Substitutions in a minibinder against a Streptomyces SsgA family regulator

The target was an SsgA family sporulation/cell division regulator from Streptomyces.

Target sequence: MEHLVDAEILMDFLADDLEYPIPVRMLYHGCDPLAVRLTFALPGDTPVTWYVARELLLEGLLRPAGEGDVRVLPAQSRHPDAVLIHIRVCEEEALFRSSAPPLLAFLDRTGMVVPVGREDLHPCFQEHLDDELDAIIRTSL

Starting minibinder: MDKKEVFEKLEESLEEKIRENGLPFILYYVVRIILDAPDGKKVSEKEVERAIRFIEIMLSIAKTEESKEFLEVILEELEEVYEEIQKQ

All structures were computer models, and the effects on binding were predicted from them rather than measured.

Trial 1 made F25M, which was predicted to be inconsequential for binding. In helix 2 of the binder, Phe25 had rested against the target's Phe125, Leu129 and Glu132. Methionine instead met target Asp32 and Tyr51, with a backbone hydrogen bond to Asp32, apparently an even trade. The starting design remained the parent sequence, meaning the best design so far, on which the next trial was built.

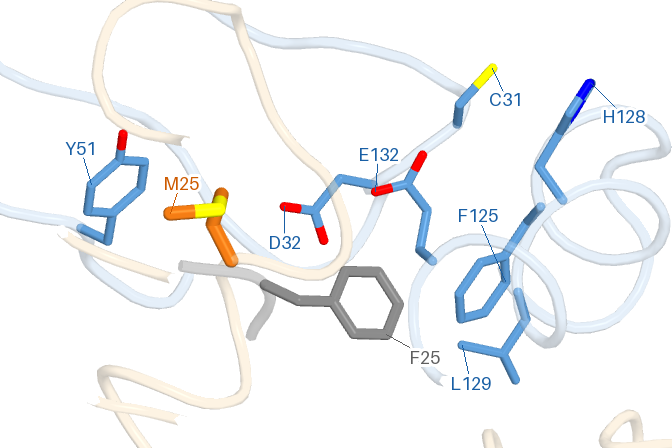
F25M, with the old side chain in gray, the new one in orange, and target residues including Asp32, Tyr51, Phe125 and Glu132 in blue. Each close-up shows one of several predicted models, with close polar atoms joined by dashes; the text goes by what most predictions agree on, which may be fewer bonds.

With F25L/E66K in place, the binder in trial 2 was predicted to match the parent sequence. Leu25 kept target Glu132 and hydrogen-bonded through its backbone to Asp32, but left Phe125 and Leu129. In helix 4, Lys66 turned a like-charge pairing with target Asp134 into a salt bridge and touched Ile137. Better charge matching may have offset lost packing. Neither substitution was kept.

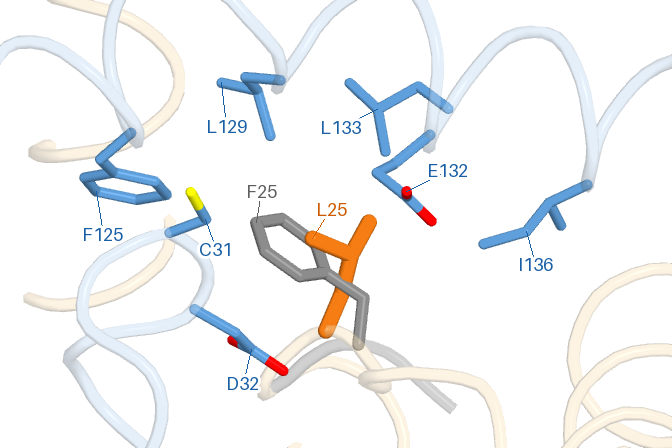
F25L beside target Asp32, Phe125, Leu129 and Glu132.

After I18K/I61A in trial 3, modelled binding moved upward. Position 18, in helix 1, had no steady target contact before or after. In helix 3, the smaller Ala61 retained target Asp120, Phe125 and Gln126 but no longer reached Leu129. Elsewhere, binder Arg19 engaged target Thr49 and Trp50, and the backbone of binder Glu20 bonded to target Tyr51, while binder Lys17 lost its salt bridge to target Glu132. This suggested that the binder had settled differently, though neither substitution could be credited alone. Both entered the parent sequence.

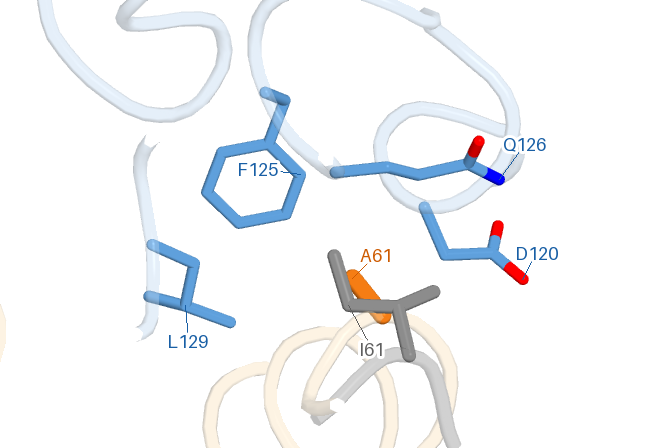
I61A among target Asp120, Phe125, Gln126 and Leu129.

K63L, in trial 4, was predicted to be very harmful to binding. Lys63, in the binder loop between helices 3 and 4, had lain against target Gln126 and made a backbone hydrogen bond to Asp130. The leucine variant could not be placed reliably on the target, so its contacts were unknown. A hydrophobic side chain may have suited these polar surroundings poorly, and lysine stayed.

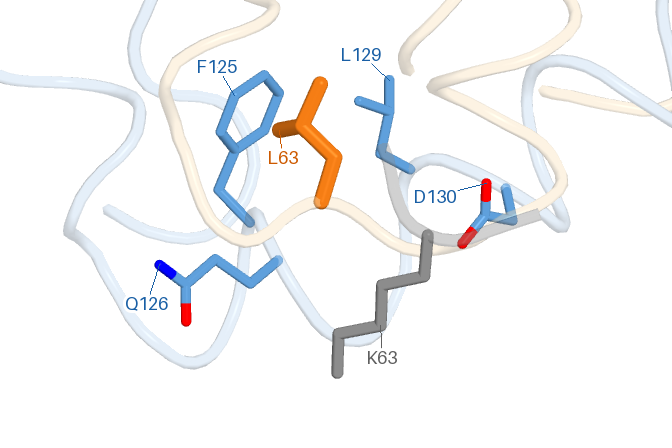
K63L laid onto the earlier design's pose, near target Gln126 and Asp130.

With R53Y in trial 5, the binder was expected to perform on a par with the parent sequence. Arg53, in helix 3, had formed a salt bridge with target Glu55. Tyrosine leaned on that glutamate and hydrogen-bonded to target Glu119 and the Gly117 backbone, plausibly compensating for the lost charge pair. The substitution was not carried forward.

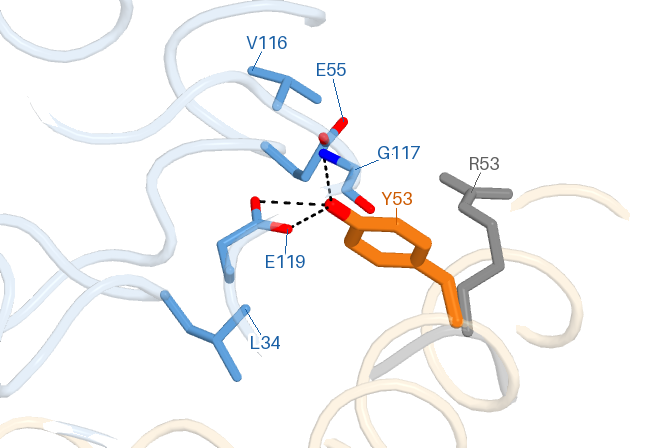
R53Y with target Glu55, Gly117 and Glu119.

Computed binding after E47L/F54R, in trial 6, moved neither up nor down. In helix 3, Glu47 had contacted target Gly66 and Glu67 and bonded to the Gly66 backbone, whereas leucine only grazed Gly66. Binder Phe54 had covered target Leu34, Ala53 and Glu55, and arginine exchanged that packing for a salt bridge to Glu67. The new bridge perhaps balanced the losses. The parent sequence was unchanged.

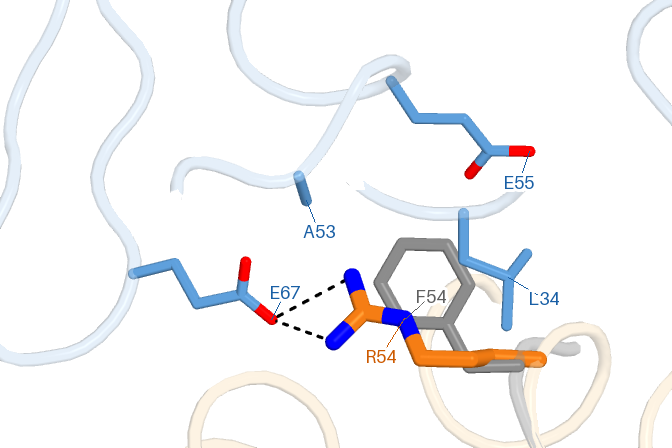
F54R with target Leu34, Ala53, Glu55 and Glu67.

Trial 7 introduced L71Y, which was severely harmful to predicted binding and was discarded. Leu71, in helix 4, had made a hydrophobic contact with target Leu133. No dependable bound arrangement emerged with tyrosine. Its larger ring and polar hydroxyl may not have fitted there, or may have disturbed the binder's own helix packing.

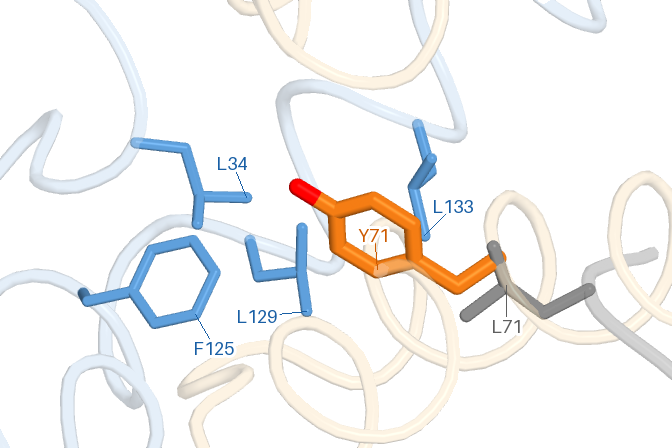
L71Y laid onto the earlier design's pose, near target Leu34, Phe125, Leu129 and Leu133.

With F25D/S44N in trial 8, the binder was predicted to fall far short of the parent sequence. Binder Phe25 by now lay against target Trp50 and Tyr51. Aspartate kept Tyr51 but put a negative charge near target Asp32 and Glu132. In the loop before helix 3, Asn44 lost the backbone hydrogen bond that serine had made to target Glu67. The contacts gained by binder Arg19 and Glu20 in trial 3 also disappeared. Charge repulsion was a plausible contributor, but the substitutions were not tested separately. Both were dropped.

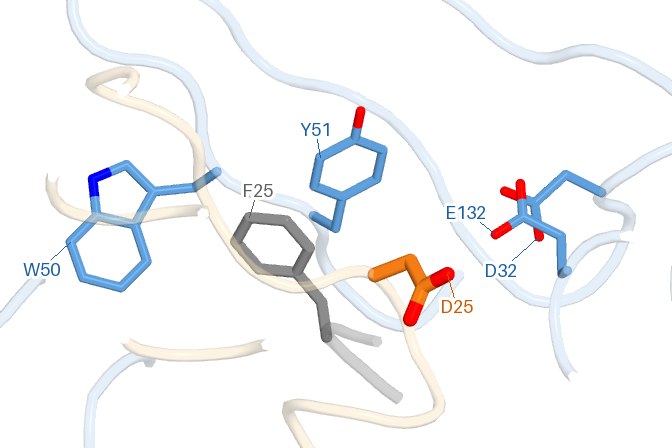
F25D among target Asp32, Trp50, Tyr51 and Glu132.

After E16K in trial 9, modelled binding stayed level. Glu16, in helix 1, had only brushed target Pro47, and lysine found no lasting partner. The position was probably too peripheral for a charge reversal to matter, and glutamate was retained.

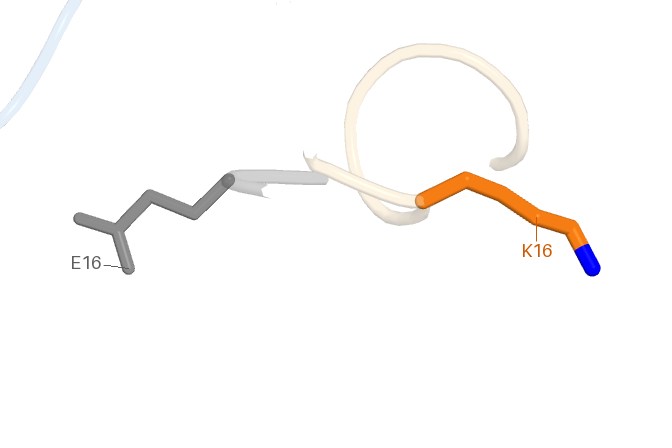
E16K with the old binder laid onto the new pose, and no target residue near enough to draw.

Trial 10 combined E47Y/K63H, which was predicted to harm binding. Binder Tyr47 still touched target Glu67 but lost the hydrogen bond to Gly66. Binder His63 kept lysine's contacts and added a hydrogen bond to target Asp130, while its neighbor Thr64 lost one to the same residue. These exchanges did not clearly explain the decline or single out either substitution, and neither was kept.

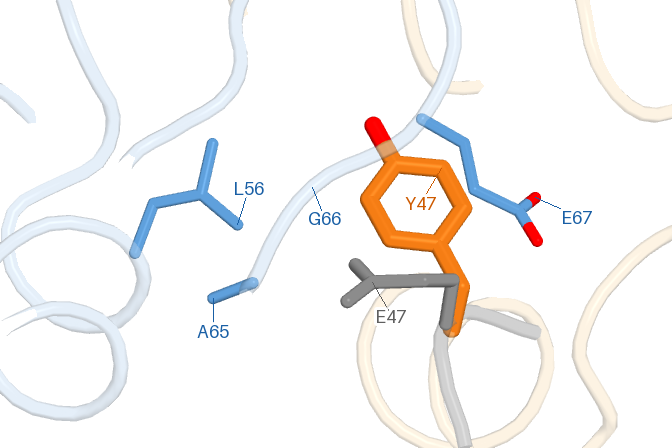
E47Y beside target Leu56, Ala65, Gly66 and Glu67.

With F25Y/M58Y in trial 11, the binder equalled the parent sequence in predicted binding. Tyr25 met target Trp50 and Tyr51 just as phenylalanine had. In helix 3, Met58 had touched only target Leu34, while tyrosine also reached Phe125 and Leu129. However, binder Ile26 lost target Leu34 and binder Arg19 lost target Trp50, so the extra bulk may simply have redistributed the packing. The pair was set aside.

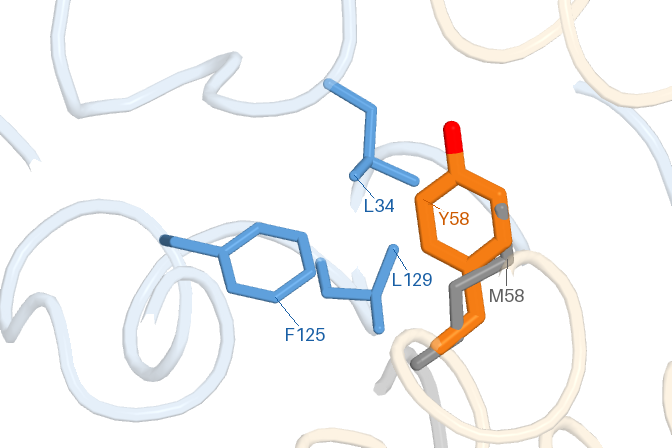
M58Y against target Leu34, Phe125 and Leu129.

After E20D in trial 12, computed binding neither rose nor fell. This helix 1 residue bonded to target Tyr51 through its own backbone before and after, which probably explained why a shorter side chain was tolerated. New polar contacts elsewhere, including a salt bridge from binder Arg19 to target Glu92, brought no net gain. The parent sequence kept Glu20.

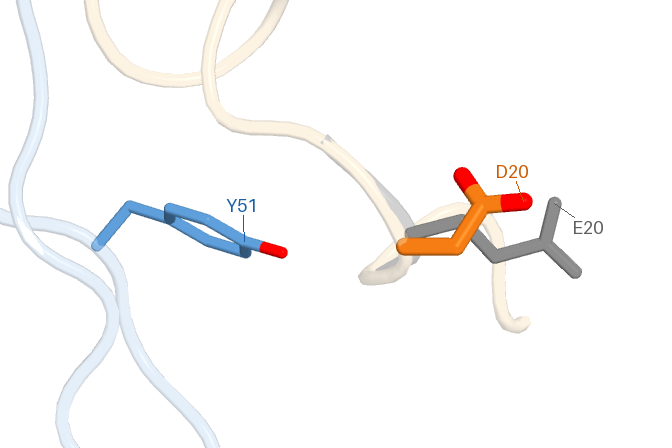
E20D next to target Tyr51.

M1V, in trial 13, was predicted to benefit binding. The binder's N-terminal methionine had scarcely reached target Ile137, and valine made no steady contact at all. The differences lay along helix 1, where Ser13 gained target Thr139 and Ser140 and binder Leu14 gained target Ile136, while binder Glu8 and Lys9 released target Leu141. The effect was presumably indirect, since valine's own contacts could not explain it. M1V joined the parent sequence.

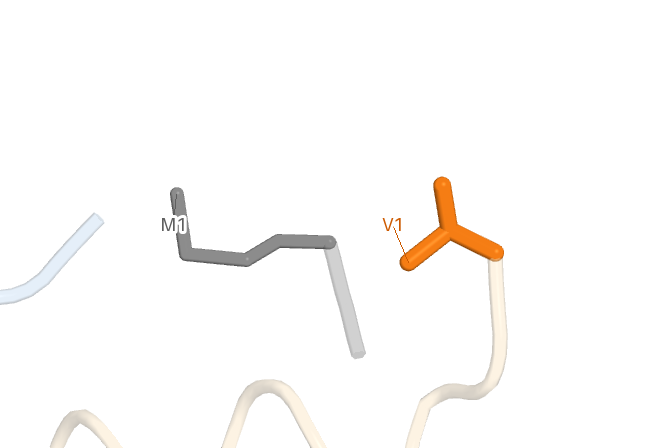
M1V with the old binder laid onto the new pose, and no target residue within drawing range.

With E47D in trial 14, the binder was expected to match the updated parent sequence. The shorter aspartate lost target Gly66 and its backbone hydrogen bond, but stayed against Glu67 despite their like charges. As in trial 6, that bond appeared dispensable. The substitution was not adopted.

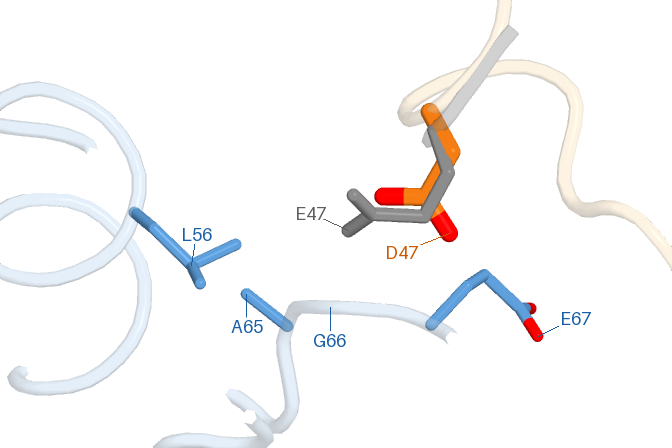
E47D beside target Leu56, Ala65, Gly66 and Glu67.

After N21S/E47D in trial 15, modelled binding moved downward. Asn21, in the loop after helix 1, had skimmed target Asp32 and Tyr51, whereas serine hydrogen-bonded to Glu132. Binder Asp47 again sat near the like charge of target Glu67, and the contacts gained by binder Ser13 and Leu14 in trial 13 were lost. Because E47D alone had been neutral, the decline pointed to N21S or to the combination, perhaps through a shift of helix 1. Both were discarded.

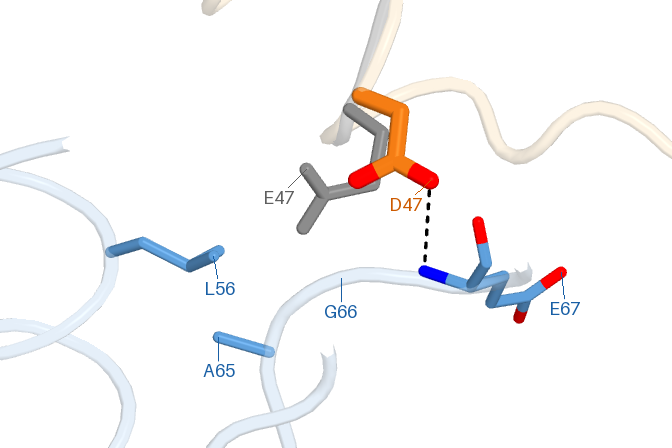
E47D in the double variant, with target Leu56, Ala65, Gly66 and Glu67.

Trial 16 made F25V, which had no real consequence for predicted binding. Binder Phe25 now contacted target Tyr51, Val52 and Val70, and the smaller valine held only Tyr51. New contacts from binder Tyr28 to target Asp69 and from binder Tyr29 to target Leu56 may have made up the difference. Phenylalanine stayed.

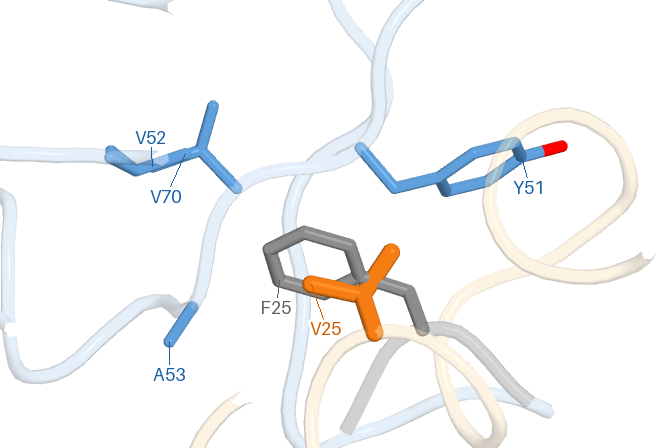
F25V with target Tyr51, Val52, Ala53 and Val70.

The best design overall came from trial 13 and carried M1V/I18K/I61A. It had a confidently modelled interface and was predicted to bind far better than the starting design.

Final sequence: VDKKEVFEKLEESLEEKKRENGLPFILYYVVRIILDAPDGKKVSEKEVERAIRFIEIMLSAAKTEESKEFLEVILEELEEVYEEIQKQ

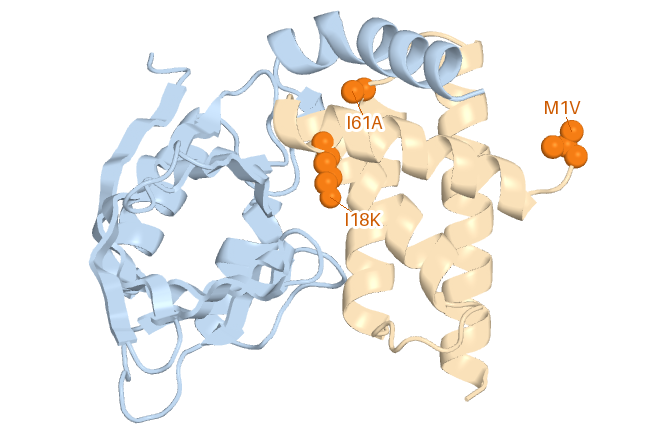
The whole final complex, with the target in pale blue, the binder in pale orange and the M1V/I18K/I61A side chains as orange spheres.

For this target, the predictions favored hydrophobic packing bordered by polar and positive side chains. In the best design, binder Ile26 and Phe54 covered target Leu34 and Ala53, while binder Leu14, Leu23, Phe70 and Leu71 lined the target helix bearing Leu129, Leu133, Ile136 and Ile137. Binder Lys46, Arg50 and Arg53 paired with the target's acidic Glu55 and Glu59, and binder Lys63, Thr64 and Ser67 hydrogen-bonded to target Asp130. Many of these positions were never varied, so their importance was inferred from contacts alone.

The predictions also favored valine at binder position 1, and lysine at 18 together with a small alanine at 61. Both gains came with new helix 1 contacts, and Lys18 ultimately formed a salt bridge with target Asp69. Binder position 25 accepted several hydrophobic or aromatic side chains, and extra contacts at 53, 58 or 66 brought no predicted advantage in the variants tried. The clearest substitutions to avoid were leucine at 63 and tyrosine at 71, where lysine and leucine respectively were preferred. The predictions also weighed against E47Y/K63H, N21S/E47D and especially F25D/S44N, which placed a negative charge beside the target's Asp32 and Glu132.